# Fitting a minibinder to a Pseudomonas carrier domain

The target was a carrier domain-containing protein from Pseudomonas, and the sequence used may be just one domain of it.

Target sequence: MEDKVLRLIEEAMEADEGSLSRGQNLDWDSIAVLTFMSLADEHLGKTLAANRLNGCKTVDDVITLVTEQ

The starting binder had 93 residues: SITVDQLADLLEAGKPSVFLNDLHDKFFAVKGDEPAQIAVLFAHLKVYRGAKAKAKASKNPDLKKGFRDLRKALIPLLPEEFAELEKQAKANN

Co-folded model of the target and the binder:
Amino acid sequence: MEDKVLRLIEEAMEADEGSLSRGQNLDWDSIAVLTFMSLADEHLGKTLAANRLNGCKTVDDVITLVTEQ
Amino acid sequence: SITVDQLADLLEAGKPSVFLNDLHDKFFAVKGDEPAQIAVLFAHLKVYRGAKAKAKASKNPDLKKGFRDLRKALIPLLPEEFAELEKQAKANN
């Protein structure tokens, strides 16, 4: 699950596979956030709250948010 | 609803604004209904990703240019949609 979430974050940010680390600060814009929300819905069956996702600072924050659902 | 193939046809014809206007109009037509707004946005983003894949695989210069024009026009639009979703999410807990 956690590795799958990491791949979707990389896809949303248009980053190379394996280029992000779990402790890394996310520097992503609204397009990347919305793309990730859409990918999580499509591939994980999870609809994330926009305000909670926008509050995530690191890759680990996003993984934790998704896995709590 | 606009399909991936219909969007590709629009892009080849130089009409990316048809898709963007459809997204914007439908999204704000259900303002105040967060699940409905999410459904509109995610359906359009899924079609957008399908059209991106078609343009990347295609040798058709009209489709490739049409997709680049679509992406360029989408960049200033999505922050507005995101701001509304964030506002609604906070209001709904």
């Amino acid at each position: 699950m956690e590795d799958k979430v990491l791949r979707l974050i990389e896809e949303a940010m248009e980053a190379d596979e394996g280029s992000l680390s779990r402790g890394q600060n996310l520097d992503w814009d609204s397009i990347a956030v919305l793309t990730f929300m859409s990918l999580a819905d499509e591939h994980l069956g999870k609809t994330l709250a926009a305000n909670r996702l926008n509050g995530c600072k690191t890759v680990d924050d996003v993984i934790t948010l998704v896995t709590e659902q | 609803s606009i399909t991936v193939d219909q969007l590709a046809d629009l892009l080849e014809a130089g009409k990316p604004s048809v898709f963007l206007n459809d997204l914007h109009d439908k999204f704000f037509a259900v303002k105040g209904d967060e699940p409905a707004q999410i459904a509109v946005l995610f359906a359009h983003l899924k079609v957008y990703r399908g059209a991106k894949a078609k343009a990347k695989a295609s040798k058709n210069p009209d489709l490739k240019k049409g997709f680049r024009d679509l992406r360029k026009a989408l960049i200033p639009l999505l922050p507005e949609e995101f701001a509304e979703l964030e506002k609604q999410a906070k209001a709904n807990n």

The site was mostly helical. Along the target's stretch from Ser30 to Glu42, the nonpolar Ile31, Val33, Leu34 and Met37 lay beside the polar Thr35 and Ser38. Acidic residues, including Glu14 and Asp29 in loops, bordered this surface, as did Ala50, Asn51 and Asn54. The binder faced it with helices 3 and 4.

All structures and effects on binding described here came from a prediction model, not from laboratory experiments. Each mutant was built on the current lead, initially the starting binder, and compared with it.

## The binder's phenylalanines

The first mutant was F42M. In helix 3, Phe42 had rested against the target's Met37, Ser38 and Asp41. Predicted affinity was far lower, and the change was dropped. Methionine still reached Met37 and Ser38 but not Asp41, which suggested that a thin, flexible chain covered this patch less well than a flat ring.

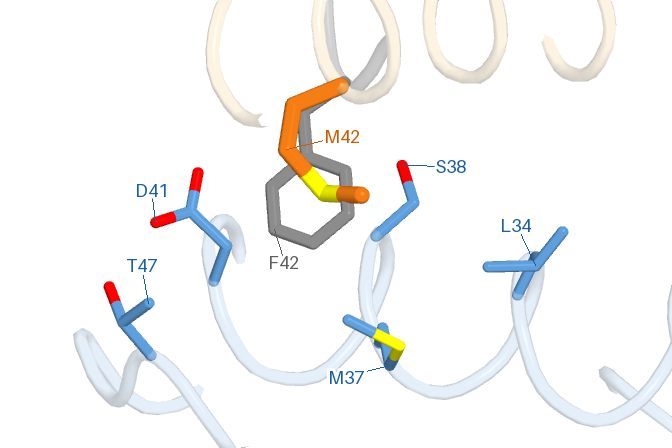
F42M beside target Met37, Ser38 and Asp41, with the old side chain in gray, the new one in orange and target residues in blue. Here and below, any dashes link polar atoms that lie close in one sampled model; only those that persist from model to model count as bonds in the text.

F82I+L85R altered helix 4, where Phe82 had spanned the target's Val33, Leu34, Ala50 and Asn54, and Leu85 had only grazed Leu34 and Ala50. This mutant was expected to be a much weaker binder. Ile82 kept only Leu34, Arg85 found no lasting partner, and the binder shifted on the target. Lost ring coverage was a plausible cause, though the arginine could have contributed.

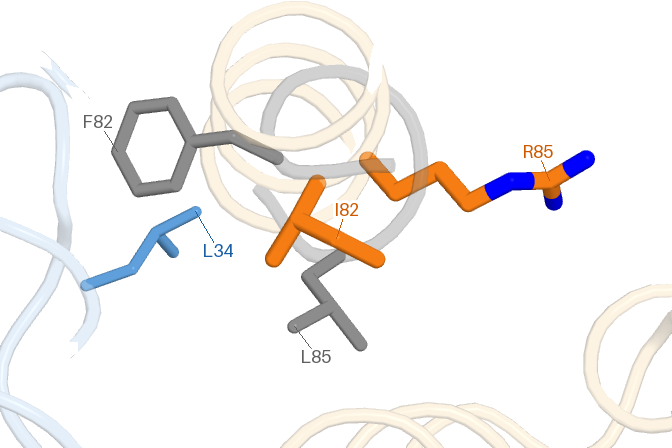
F82I+L85R near target Leu34, with the old binder laid onto the new pose.

F42L+F82V replaced both rings, one from the target's Met37 patch and the other from the surface between Val33 and Asn54. It came out behind in the prediction. Leu42 touched Met37 and Asp41 but missed Ser38, while Val82 reached only Leu34. Smaller side chains probably covered too little, although that did not explain why the setback was milder than with F42M alone.

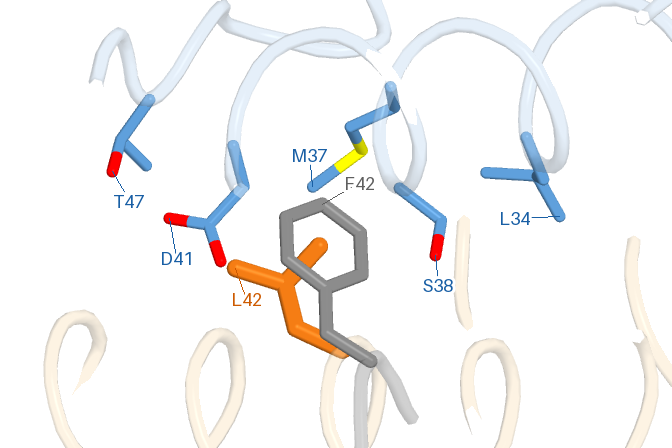
F42L near target Met37, Ser38 and Asp41.

## Helix 4 beside target Ser30 and Ile31

In I75K+P79I, the outgoing Ile75 had leaned on the target's Ile31, and Pro79 on Ser30. The pair was expected to enhance affinity, and this mutant became the current lead. Both new residues packed against Ile31, lysine presumably through the hydrocarbon part of its chain. Binder Phe42 also gained target Leu34, and Arg49 now paired with target Glu11. Replacing proline may have steadied the helix while adding nonpolar surface, but neither change was tried alone.

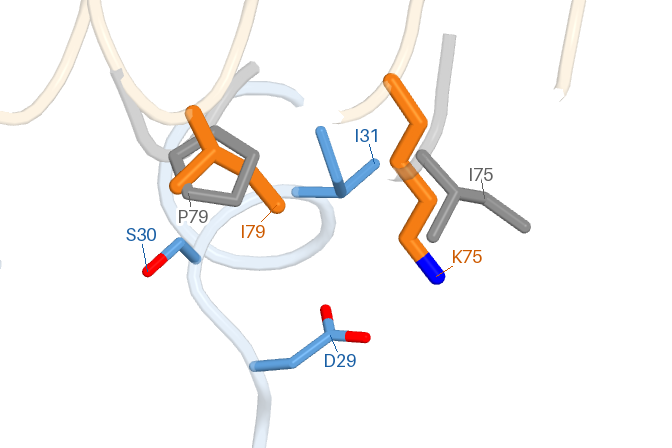
I75K+P79I near target Asp29, Ser30 and Ile31.

## Around target Leu34

F42H+L78Q came next. Phe42 now covered the target's Leu34, Met37, Ser38 and Asp41, and Leu78 sat against Ile31. The changes were expected to hurt badly, and the model could not place the binder with confidence. Both put polar groups against nonpolar surface, where shedding water is costly, so either could have been responsible.

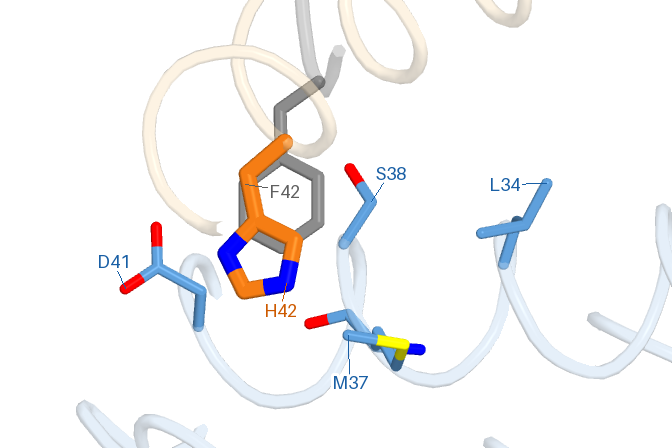
F42H near target Leu34, Met37, Ser38 and Asp41.

R49W+F82Q replaced an arginine that had formed a salt bridge with target Glu11 and touched Thr35, along with the ring over Val33, Leu34, Ala50 and Asn54. Predicted affinity fell steeply, and no reliable arrangement emerged. Tryptophan could not supply the charge, nor glutamine the broad nonpolar face, and either loss may have mattered.

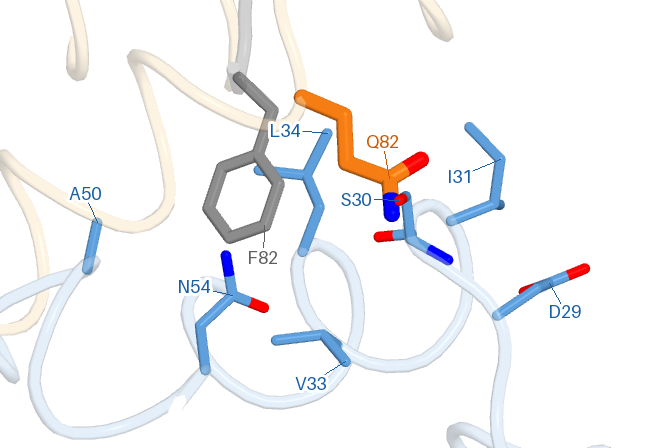
F82Q laid onto the earlier pose, near target Val33, Leu34, Ala50 and Asn54.

L41R changed a binder leucine that had packed against the target's Leu34. The mutant finished far behind the current lead in the prediction. Arginine still touched Leu34, but the binder moved, and its Ile38 lost target Met37 and Thr47. A long, charged side chain was probably a poor substitute in a contact between leucines.

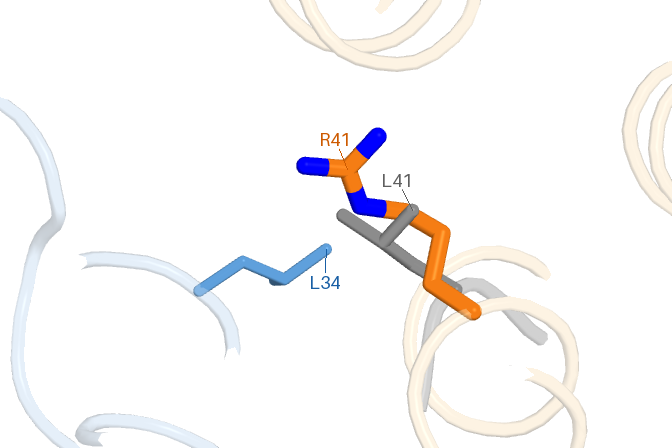
L41R beside target Leu34.

## The edge at target Glu14

K52M swapped out the lysine that had made a salt bridge with the target's Glu14. This was expected to reduce affinity. Methionine barely brushed Glu14, and although binder Arg49 picked up target Ser38, Leu39 and Glu42, packing elsewhere on helix 3 was lost. Methionine is similar to lysine in length, so the missing charge was the likely cause.

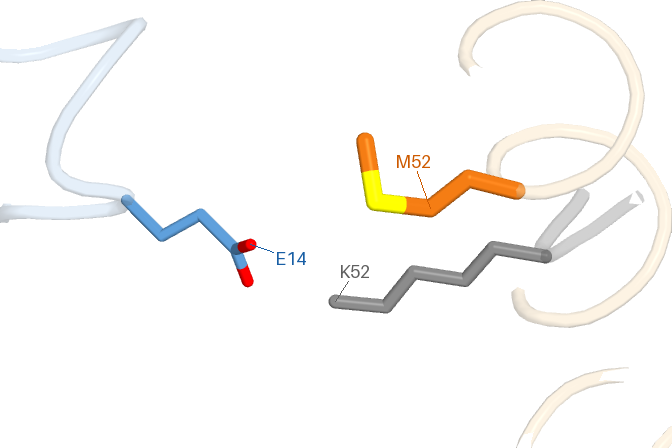
K52M beside target Glu14.

## Binder positions 82 and 49

F82M+E86Y changed Phe82, on the target's Val33, Leu34, Ala50 and Asn54, together with Glu86, which had touched Ala50, Asn51 and Asn54. A much weaker binder was predicted, with no dependable placement on the target. Losing the ring may have been enough, but a bulky tyrosine one helical turn away could also have interfered.

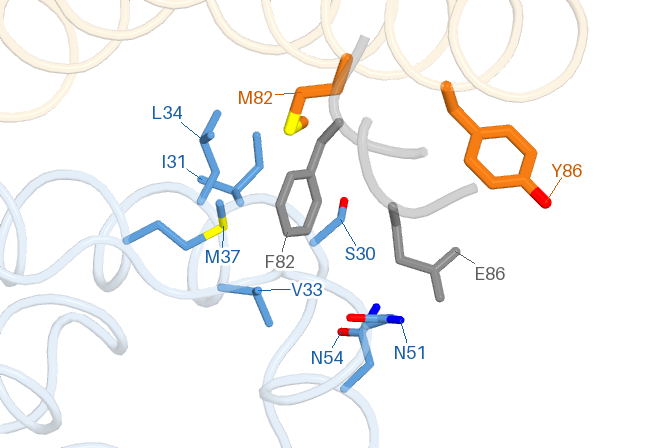
F82M+E86Y near target Val33, Leu34, Asn51 and Asn54.

F82Y, on its own, added just a hydroxyl to the ring lying across the target's Val33, Leu34, Ala50 and Asn54. It was expected to hurt severely, and the binder's position again became uncertain. Being aromatic was apparently not enough. The hydroxyl may have lacked room or a hydrogen-bond partner, which would fit a site preferring phenylalanine's particular size and nonpolar character.

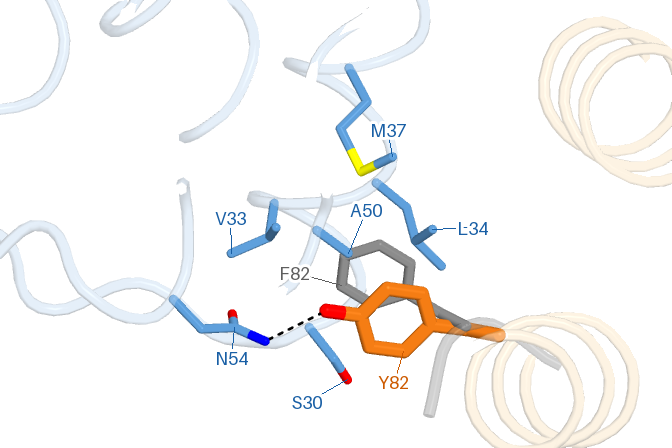
F82Y near target Val33, Leu34, Ala50 and Asn54.

R49S shortened the binder side chain that had reached the target's Glu11 and Thr35. Predicted affinity was much lower, and the model settled on no trustworthy complex. Serine had neither arginine's reach nor its charge. Together with the tryptophan mutant, this suggested a need for a long, basic, hydrogen-bonding residue here.

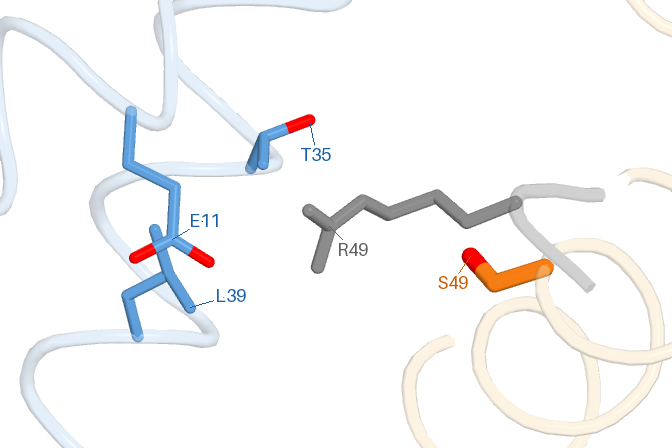
R49S laid onto the earlier pose, near target Glu11, Thr35 and Leu39.

K75R+F82M combined a change at Lys75, which had lain against target Ile31, with another at the ring spanning Val33 to Asn54. The prediction put it far behind. Arg75 formed a salt bridge with target Asp29, but Met82 held only Leu34 and the binder shifted. Reduced coverage at position 82 seemed the likelier culprit, though the changes were not separated.

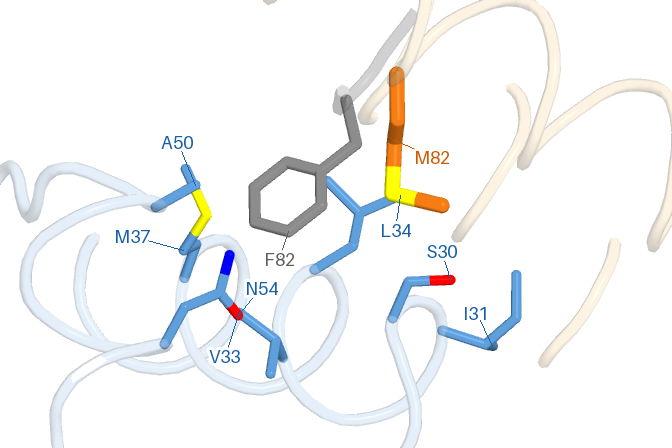
F82M near target Val33, Leu34, Ala50 and Asn54.

## Packing along helices 3 and 4

L45V trimmed a helix 3 leucine that had contacted the target's Leu34 and Thr35. Predicted affinity was essentially unchanged, so the current lead stayed. Valine kept those partners and added Ser38, while other contacts came and went. This position evidently did not need leucine's full bulk.

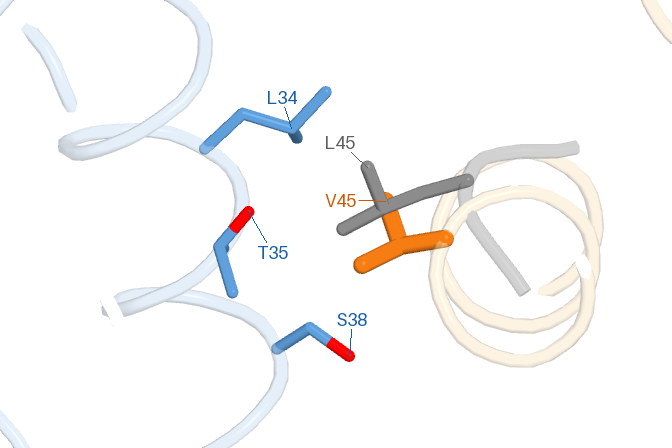
L45V near target Leu34, Thr35 and Ser38.

I79L exchanged the isoleucine resting on target Ile31 for its isomer. The swap was expected to reduce affinity sharply. Leucine touched both Ser30 and Ile31, and new salt bridges formed to target Glu14 and Asp29, while binder Ile38 and Phe42 lost some packing. Different branching may have nudged the helices, but the contacts did not explain so large a drop.

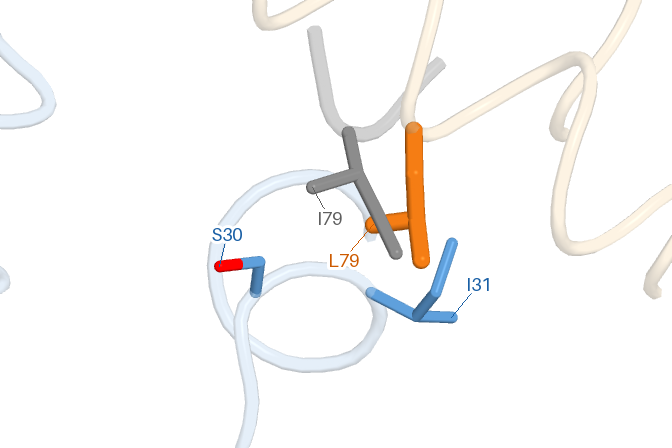
I79L beside target Ser30 and Ile31.

I38T altered the end of the helix 3 contact surface, where Ile38 had packed against the target's Met37 and Thr47. It came out ahead in the prediction and became the current lead. Threonine scarcely touched either residue, and binder Phe82 traded target Asn54 for Ser30. A smaller, more polar residue may have suited this rim, though the contacts offered no clear reason.

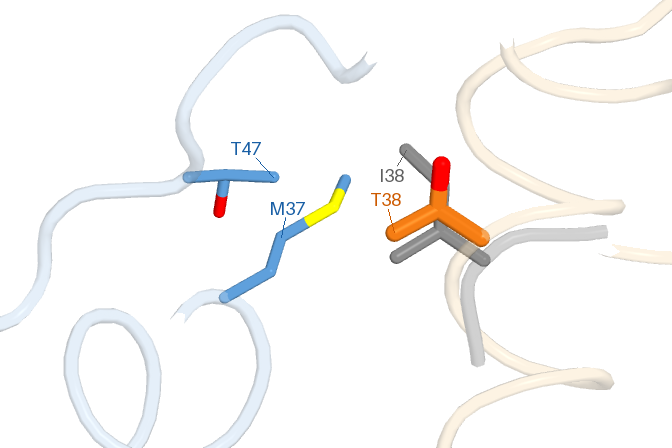
I38T near target Met37 and Thr47.

## Binder positions 52 and 90

K52M was then tried on the lead carrying Thr38, in which Lys52 still paired with the target's Glu14. Once more, it was expected to be a weaker binder. Methionine made only glancing contact, and binder Arg49 moved from target Glu11 toward Ser38 and Leu39. The repeated result supported a role for the charge pair.

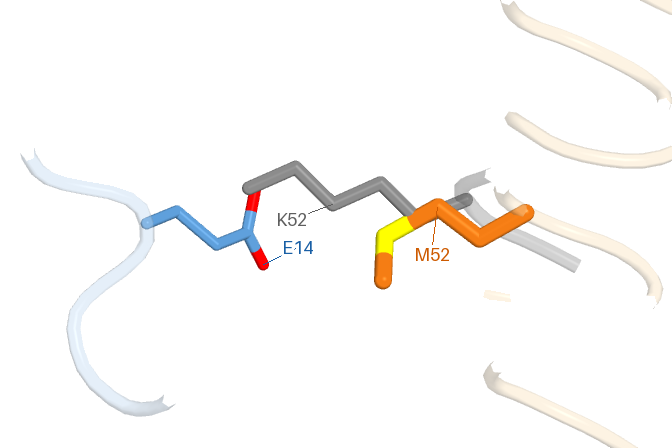
K52M beside target Glu14, with the old binder laid onto the new pose.

K52S+K90H replaced that same partner of target Glu14, plus a helix 4 lysine that had touched target Asn51. Predicted affinity dropped a long way. His90 kept Asn51, but Ser52 made no persistent contact, and binder Ile79 lost target Ile31. The missing salt bridge probably contributed, although histidine's share was unknown.

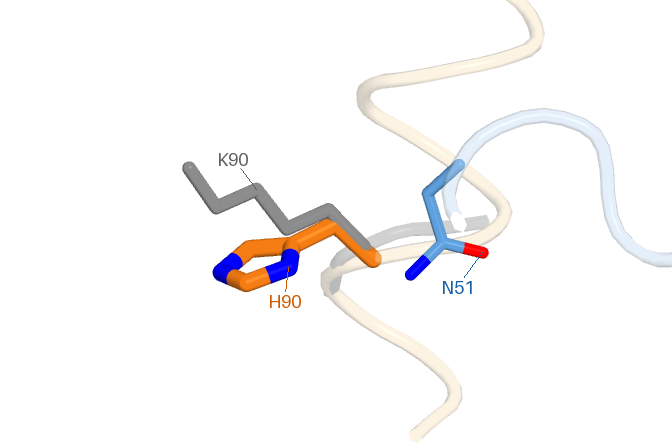
K90H beside target Asn51.

## The binder face over target Ile31, Leu34 and Thr35

L45N put a polar amide in place of the leucine on the target's Leu34 and Thr35. It was expected to help, and the mutant took over as the current lead. Asparagine kept both contacts and added a hydrogen bond to Thr35. The binder shifted, bringing its Tyr48 and Arg71 onto target Ile31, while Ile79 left Ile31 and Arg49 left Glu11 and Thr35. Since valine had made little difference, the gain plausibly came from the hydrogen bond and the new seating rather than from smaller size.

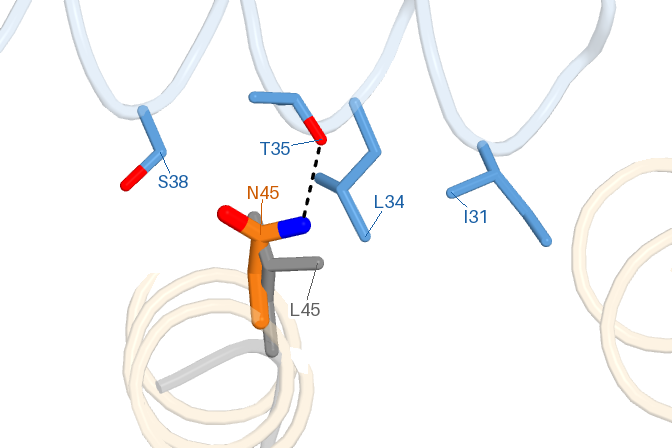
L45N near target Ile31, Leu34, Thr35 and Ser38.

L41H+R71V changed Leu41, on the target's Leu34, and Arg71, now on Ile31. This mutant was expected to bind far more weakly, and no credible docking was found. Like arginine earlier, histidine brought polarity to a nonpolar contact, while valine may have been too short to reach Ile31. Their effects could not be told apart.

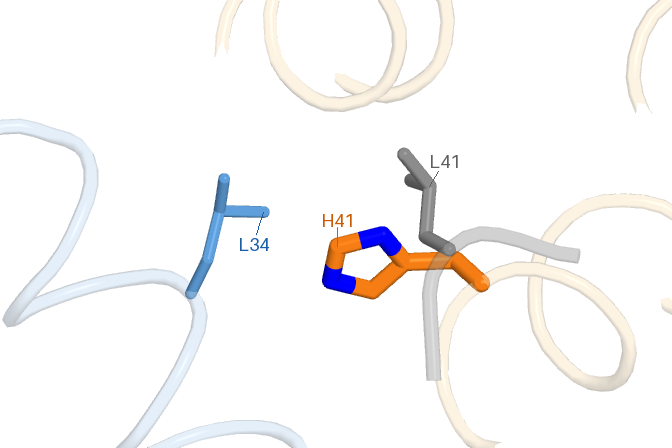
L41H beside target Leu34.

## What this target wants

The best design carried I38T+L45N+I75K+P79I. It came out far ahead of the starting binder in the prediction, and its interface was modelled with confidence.

Final sequence: SITVDQLADLLEAGKPSVFLNDLHDKFFAVKGDEPAQTAVLFAHNKVYRGAKAKAKASKNPDLKKGFRDLRKALKPLLIEEFAELEKQAKANN

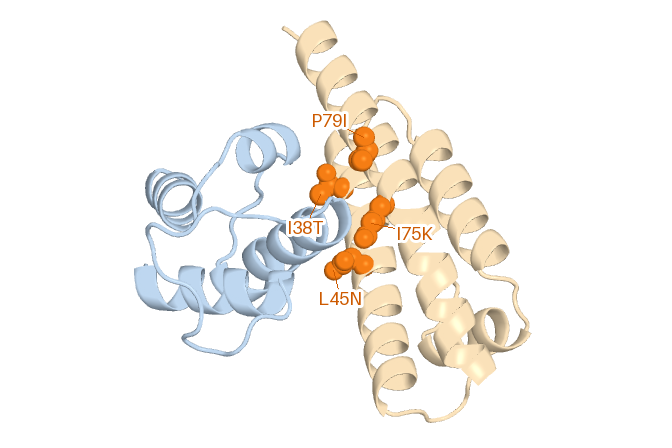
The final complex, with the target in pale blue, the binder in pale orange and side chains that differ from the start as orange spheres.

The predictions favored a nonpolar core around the target's Leu34, built from binder Leu41, Phe42, Leu78 and Phe82. Phe42 extended across target Met37, Ser38 and Asp41, and Phe82 across Ser30, Val33, Met37 and Ala50. Target Ile31 was enclosed by binder Tyr48, Arg71, Leu74, Lys75 and Leu78. Isoleucine was preferred to leucine at binder position 79, although it had no listed contact in the final model.

Around that core, the predictions favored polar side chains matched to nearby partners. Binder Asn45 hydrogen-bonded to target Thr35, and Arg49 to Ser38. Lys52 formed a salt bridge with target Glu14, while Lys75 paired with Asp29 and made a backbone hydrogen bond with Ser30. At the rim, threonine did better than isoleucine at binder position 38.

The predictions argued against replacing either phenylalanine, even with tyrosine at position 82, and against removing the positive charge at 49 or 52. They also disfavored polar residues at 41 and, on evidence from a paired change only, at 78. In these models, polarity suited positions where the target offered a partner, while the center called for closely fitting nonpolar side chains.